# Designing a minibinder against a helix-turn-helix protein

The target is a DNA-binding helix-turn-helix protein from Acetobacteraceae.

Target sequence: MLISASQCRMARAALGMSMRELAAAAGVSVNTLSRIEGDGNVTSRTLAKVQEILAQSGVVFRRDGSVAVQDTLQS

Starting binder sequence: SVEELKRKIKRSFRAIAETAIAEAGDDPEELEAAERAVMKLLAAAIRAFSRRLSEDDARELREFVAGIFEKKLREVSQ

Predicted starting complex, target first:
């Protein structure tokens, strides 16, 4: 299931990254990332690419739409 | 195990680095910007697992990812 614009904004904020930084790391333009975070039109392939990058950095996207950073050490 | 965690992080961040390098191309300025961004993502991952990763583990992961960018930067600066 693909994440929402709000989830993308929350994930990026949780990682402390600017739009330029995340765009560079994900291999997309800043304009493309702006469309993702503004509910603009992007392909599902592009959105999935950004989502995967966030997930690989420890971000967890929950069913209720919330976003958390993975912390398996809190047990 | 810690070794499994390190392997997973290395695999994930190799893929991330290679994608960022492909998009940056042969431009050293873009490659350095990509490196900074990817290292920031890695720092977040290291922080997320900090109770399981020693300082030596964290350094190993940082050197692994930085090495990927260093190799490419050497290639384009010849």
């Amino acid at each position: 299931m693909l994440i929402s614009a709000s989830q993308c904004r929350m994930a990026r904020a949780a990682l402390g990254m600017s739009m330029r930084e995340l765009a560079a790391a994900a291999g997309v333009s800043v304009n493309t990332l702006s469309r993702i975070e503004g509910d603009g039109n992007v392909t599902s392939r592009t959105l999935a690419k950004v989502q995967e990058i966030l997930a690989q950095s420890g971000v967890v996207f929950r069913r209720d739409g919330s976003v958390a950073v993975q912390d398996t050490l809190q047990s | 195990s810690v070794e499994e965690l390190k392997r997973k992080i290395k695999r994930s961040f190799r893929a991330i680095a290679e994608t960022a390098i492909a998009e940056a191309g042969d431009d050293p300025e873009e490659l350095e910007a990509a490196e900074r961004a990817v290292m920031k993502l890695l720092a977040a991952a290291i922080r997320a697992f900090s109770r399981r990763l020693s300082e030596d583990d964290a350094r190993e992961l940082r050197e692994f990812v930085a090495g990927i960018f260093e190799k490419k930067l050497r290639e384009v600066s010849q």

Every structure and binding outcome here is a computed prediction, with no affinity measurement behind it.

## 1. Lys40 to Leu

Problem: Lys40, in the binder's second helix, hydrogen-bonds to the backbone of target Gly16, packs against Met17 and Glu21, and forms a salt bridge with Glu21. What happens with leucine here?

Solution: The substitution is predicted to be damaging, and no reliable binding pose emerges. Leucine offers hydrocarbon for packing, but the site probably also needs lysine's charged, hydrogen-bonding tip.

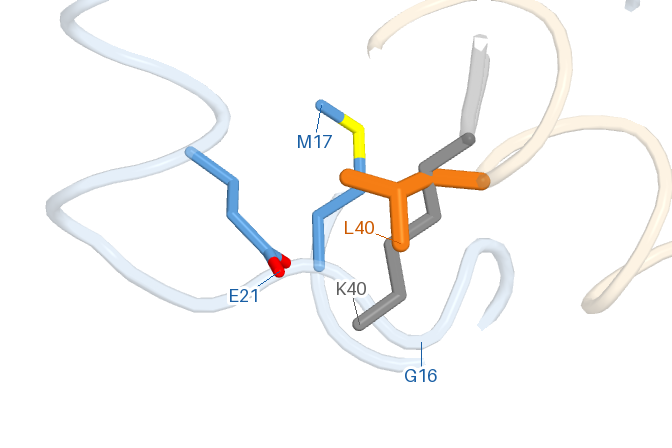
Lys40 to Leu, with the old side chain in gray, the new one in orange, and target Gly16, Met17 and Glu21 in blue. Each close-up shows one of several predicted models, with close polar atoms joined by dashes; the discussion ignores those that don't recur across predictions.

## 2. Ala37 to Leu

Problem: One turn earlier, binder Ala37 rests against target Glu21. How does leucine fare in its place?

Solution: This variant scores below the working design, still the starting sequence, and cannot be placed confidently on the target. There may be too little room for a branched side chain.

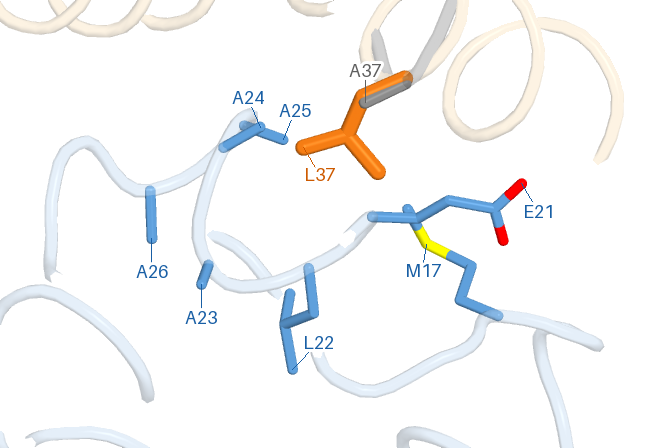
Ala37 to Leu, overlaid on the earlier pose, near target Met17, Glu21 and Ala25.

## 3. Leu41 to Tyr

Problem: Binder Leu41 sits among target Met17, Ala25, Ile53 and Ser57. What does tyrosine do here?

Solution: Tyrosine is predicted to be damaging, leaving the pose uncertain. This largely nonpolar patch probably suits leucine better than a rigid ring with a polar hydroxyl.

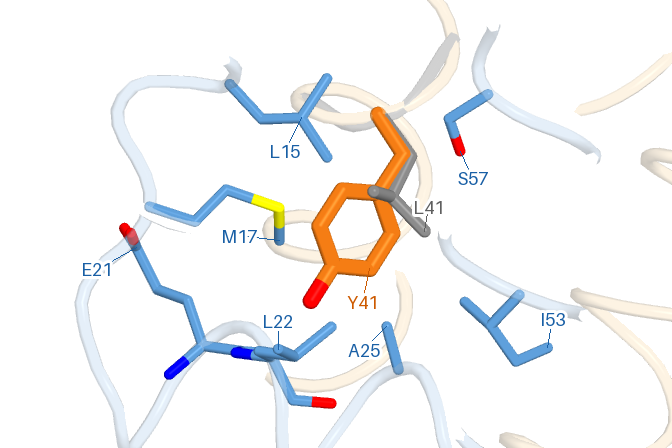
Leu41 to Tyr, overlaid on the earlier pose, among target Met17, Ala25, Ile53 and Ser57.

## 4. Ala37 to Tyr

Problem: Suppose binder Ala37, which touches target Glu21, becomes tyrosine. Where does that variant rank?

Solution: It scores below the working design, with no dependable pose. As with leucine, the likely difficulty is bulk where the two proteins approach closely.

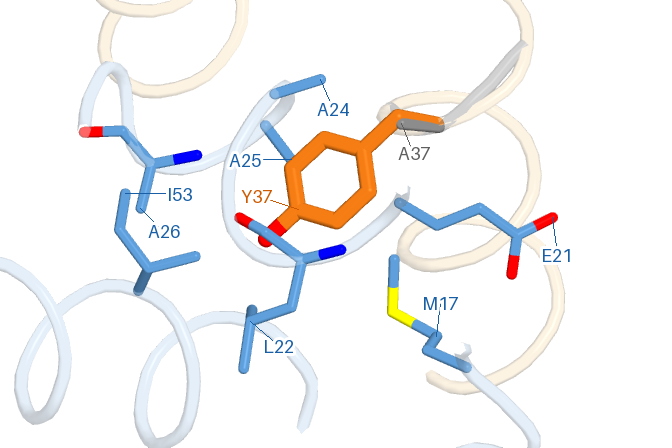
Ala37 to Tyr, overlaid on the earlier pose, near target Met17, Glu21, Ala25 and Ile53.

## 5. Ala45 to Leu

Problem: Farther along the second helix, binder Ala45 lies against target Ser57. What follows from changing it to leucine?

Solution: The change is predicted to be damaging, and the binder's placement becomes unclear. A longer side chain may push the helix away from Ser57.

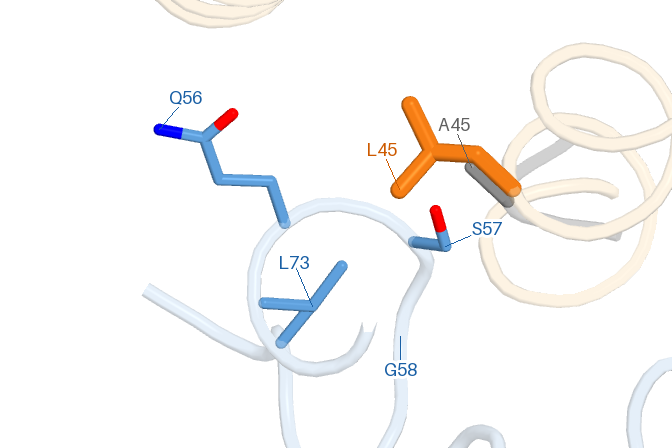
Ala45 to Leu, with target Gln56, Ser57, Gly58 and Leu73.

## 6. Ala48 to Thr

Problem: Binder Ala48 only grazes the target from Val69 to Thr72. How does threonine compare?

Solution: Threonine scores below the working design and yields no convincing pose. Such faint contacts do not explain this, though threonine's branching near the backbone generally suits helices less well than alanine.

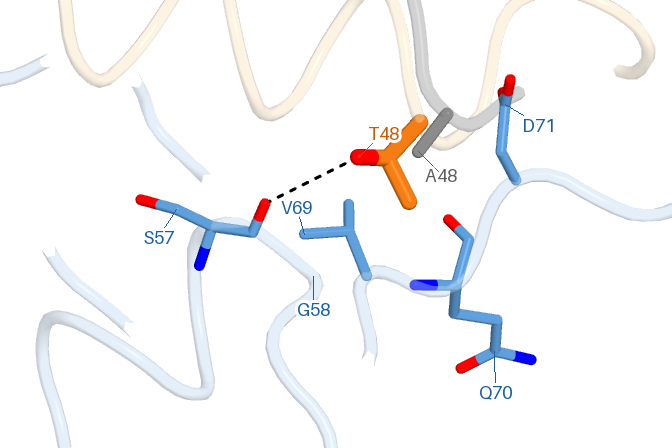
Ala48 to Thr, with target Val69, Gln70 and Asp71.

## 7. Glu23 to Asp

Problem: In the binder's first helix, Glu23 leans on target Gly27. What is the effect of aspartate, with the same charge and one less carbon?

Solution: Aspartate is predicted to be damaging, and the complex is no longer modelled with confidence. Shorter reach or a weaker preference for helices could be responsible.

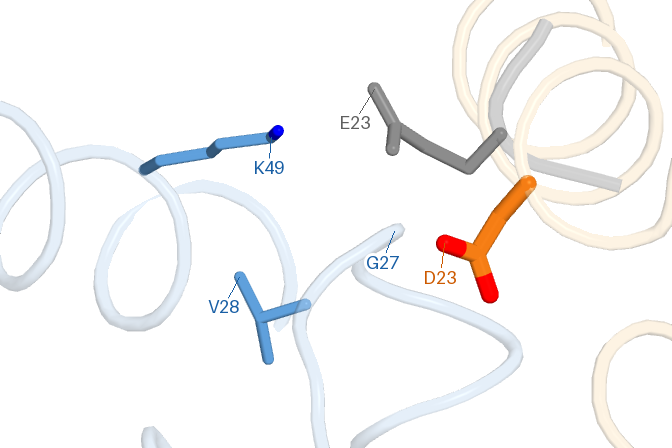
Glu23 to Asp, with target Gly27, Val28 and Lys49.

## 8. Lys40 to Glu

Problem: Binder Lys40 engages target Gly16, Met17 and Glu21. What happens when glutamate reverses its charge?

Solution: The variant scores below the working design and lacks a reliable pose. Glutamate cannot donate a hydrogen bond to the Gly16 backbone, and it probably repels Glu21.

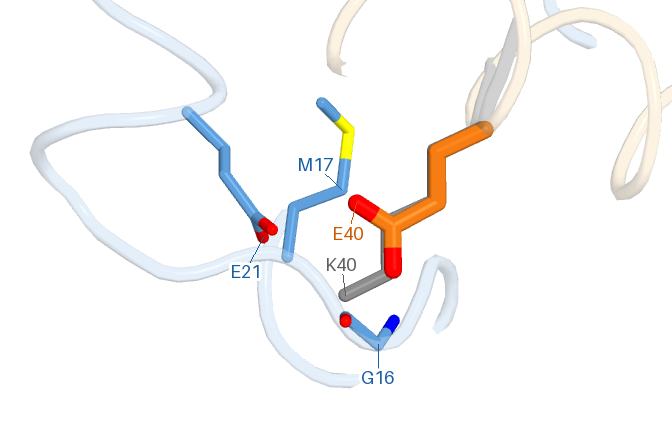
Lys40 to Glu, overlaid on the earlier pose, with target Gly16, Met17 and Glu21.

## 9. Ala44 to Gly

Problem: Ala44, in the binder's second helix, brushes target Leu15 and Ser57. What comes of removing its methyl group to give glycine?

Solution: Glycine is predicted to be advantageous and enters the working design. It lightly touches target Leu15, Ser57 and Gly58. Binder Leu41 gains a backbone hydrogen bond to Ser57, while binder Ala45 loses its packing there. Removing the methyl may let the helix settle closer.

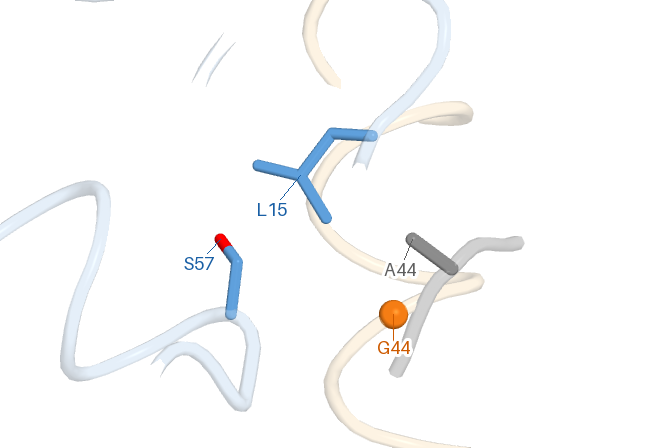
Ala44 to Gly, with target Leu15 and Ser57.

## 10. Ala33 to Val

Problem: Early in the second helix, binder Ala33 makes no consistent contact with the target. Does valine change anything?

Solution: This variant scores far above the working design and replaces it, retaining Gly44. Val33 packs against target Arg20 and Glu21, and binder Arg36 gains a salt bridge to Glu21. Binder Ile16 also picks up packing on target Gln56, a contact seen in the starting design. Valine plausibly fills a gap that alanine cannot span, meeting the hydrocarbon portions of the charged side chains.

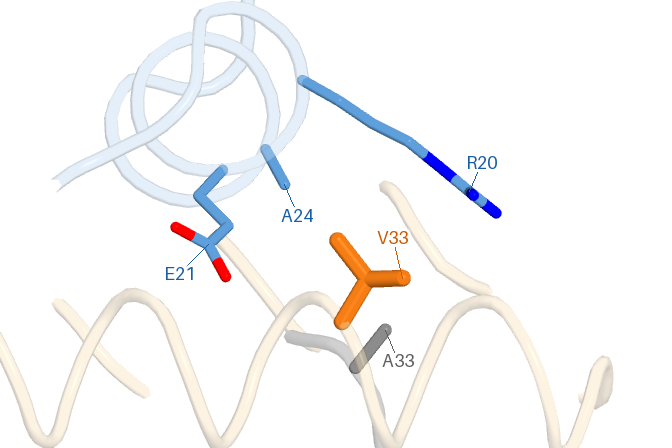
Ala33 to Val, with target Arg20, Glu21 and Ala24.

## 11. Ala48 to His

Problem: Binder Ala48 now rests on target Leu73. How does histidine perform there?

Solution: Histidine is predicted to be damaging. It keeps the Leu73 contact, packs against target Gly58 and hydrogen-bonds to that residue's backbone, so the contacts alone do not explain the decline. Stripping water from the polar ring may cost more than they repay.

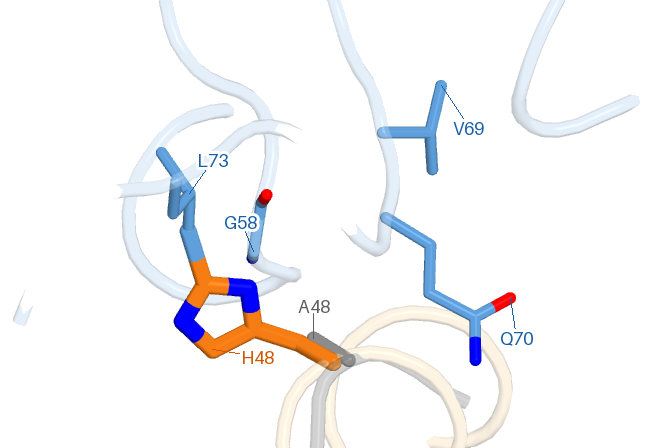
Ala48 to His, with target Gly58, Val69, Gln70 and Leu73.

## 12. Ala37 to Gly

Problem: Binder Ala37 still lies against target Glu21. What is the outcome with glycine?

Solution: Glycine scores above the working design and is carried forward with Val33 and Gly44. It only skims target Met17, Glu21 and Ala25, but binder Ala20 and Val38 gain packing on Ala25, and binder Arg36 on Glu21. The backbone hydrogen bond from binder Leu41 to target Ser57 disappears. Together with the leucine and tyrosine variants, this suggests that minimal bulk here lets the neighbors close in.

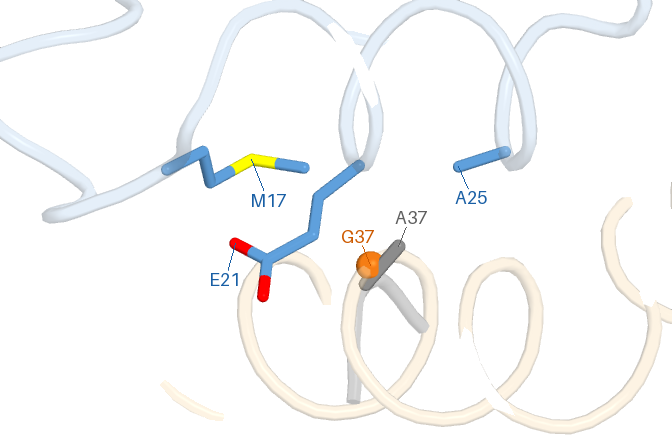
Ala37 to Gly, with target Met17, Glu21 and Ala25.

## 13. Ala34 to Arg

Problem: Next to Val33, binder Ala34 meets target Ala24. What does arginine bring?

Solution: The substitution is predicted to be severely damaging, with no trustworthy pose. A long, charged side chain probably fits poorly against this small nonpolar residue.

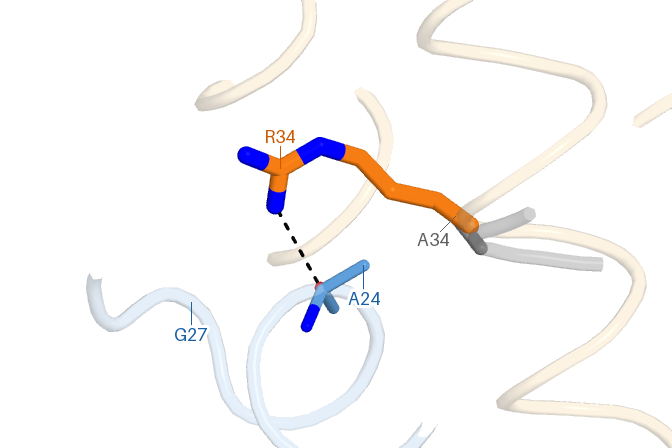
Ala34 to Arg, with target Ala24 and Gly27.

## 14. Lys40 to Phe

Problem: Binder Lys40 retains its packing on target Met17 and Glu21 and its polar links to Gly16 and Glu21. How does phenylalanine compare?

Solution: It scores far below the working design. The ring still packs against Met17 and Glu21, but the hydrogen bond and salt bridge vanish. Binder Ala45, which has regained its packing on target Ser57 in the working design, loses it again. Packing alone appears insufficient at position 40.

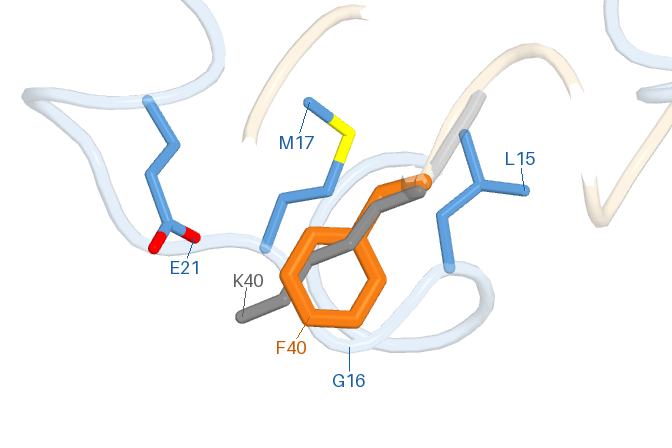
Lys40 to Phe, with target Leu15, Gly16, Met17 and Glu21.

## 15. Ala34 to Leu

Problem: What if binder Ala34, facing target Ala24, becomes leucine, which is larger but still nonpolar?

Solution: Leucine is predicted to be strongly damaging. It reaches target Ala24 and Ala25, and binder Lys40 gains packing on target Gly16, so added contacts are a poor guide here. Since arginine also fares badly, size is the likelier difficulty than charge.

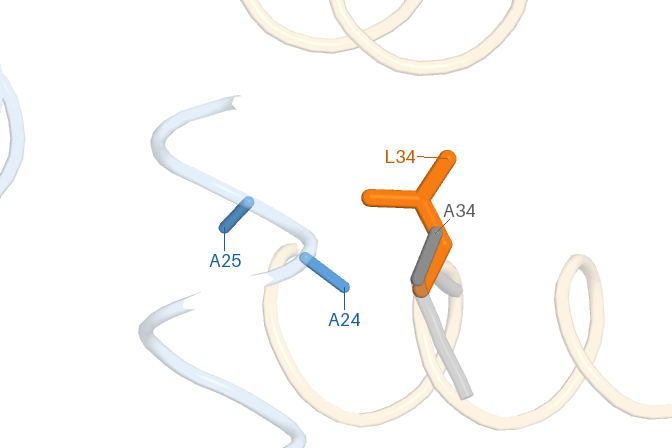
Ala34 to Leu, with target Ala24 and Ala25.

## 16. Arg52 to Val

Problem: Near the end of the second helix, binder Arg52 has only glancing contact with target Ser75. What does valine do?

Solution: Valine is predicted to be tolerated, scoring about level with the working design, which keeps Arg52. It makes no persistent target contact, suggesting that this position contributes little to the interface.

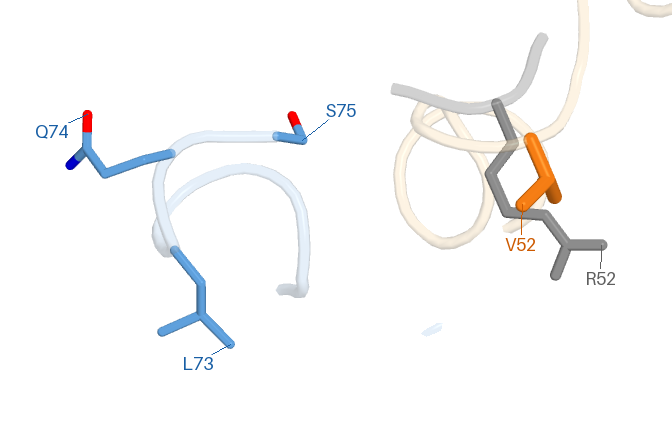
Arg52 to Val, with target Leu73, Gln74 and Ser75.

## 17. Lys40 to Asp

Problem: Aspartate replaces binder Lys40, the partner of target Gly16, Met17 and Glu21. Where does this variant stand?

Solution: It scores far below the working design, and its pose is unresolved. Short and negatively charged, aspartate cannot reproduce lysine's polar interactions and may repel Glu21.

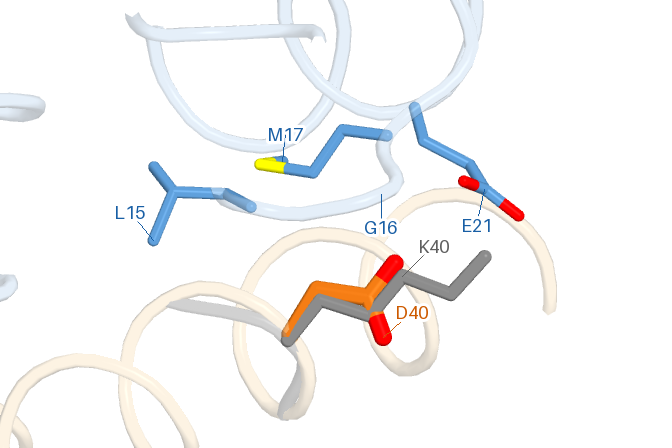
Lys40 to Asp, overlaid on the earlier pose, with target Leu15, Gly16, Met17 and Glu21.

## 18. Arg51 to Leu

Problem: Binder Arg51, late in the second helix, packs against Thr72 in a target loop. How does leucine fare?

Solution: The variant scores about the same as the working design, so Arg51 stays. Leucine gives up the Thr72 packing and just brushes target Gln74, which suggests that this peripheral contact is dispensable.

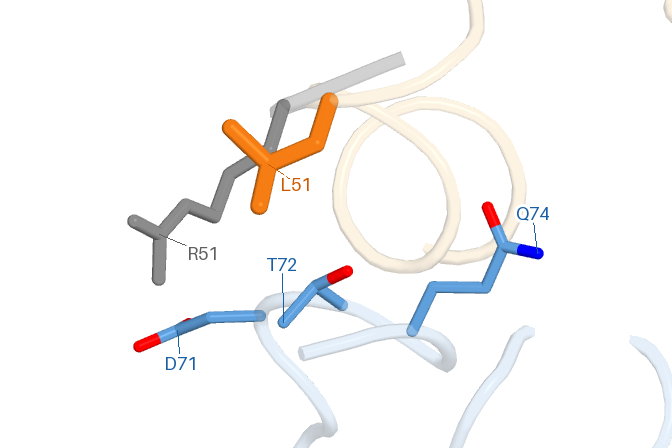
Arg51 to Leu, with target Asp71, Thr72 and Gln74.

## What the target wants from a binder

The best design combines Ala33 to Val, Ala37 to Gly and Ala44 to Gly. It scores far above the starting design, and its interface is predicted with confidence.

Final binder sequence: SVEELKRKIKRSFRAIAETAIAEAGDDPEELEVAERGVMKLLAGAIRAFSRRLSEDDARELREFVAGIFEKKLREVSQ

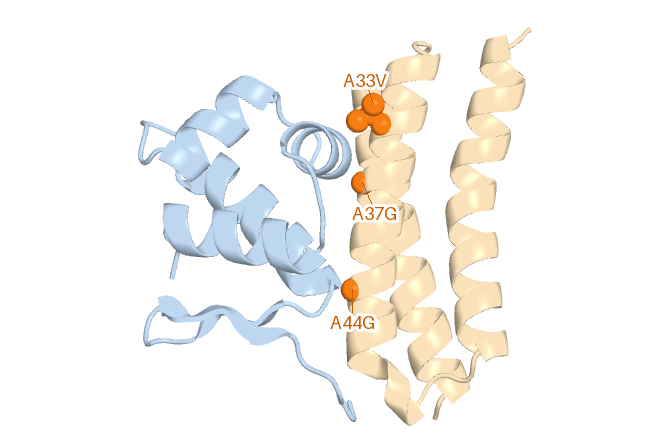
The whole final complex, with the target in pale blue, the binder in pale orange and the side chains that differ from the start as orange spheres.

The binder's second helix carries most of the modelled interface. The predictions favor lysine at position 40, where it can both hydrogen-bond to the backbone of target Gly16 and pair with Glu21. Nearby, binder Arg36 also forms a salt bridge with Glu21, and binder Glu30 with target Arg20.

For nonpolar packing, the predictions favor binder Val33 against target Arg20 and Glu21, and binder Leu41 against target Met17, Ile53 and Ser57. Binder Ile16 meets target Ile53 and Gln56, while binder Ala20 and Val38 cover target Ala25, although no variant tests those positions.

Where the proteins come close, the predictions favor small binder residues: glycine at 37 and 44, and alanine at 34, 45 and 48. Positions 51 and 52 appear more permissive. The predictions argue against acidic or hydrophobic replacements for Lys40, tyrosine at 41, shortening Glu23 to aspartate, and extra bulk at 34, 37, 45 or 48, even when that bulk brings new contacts.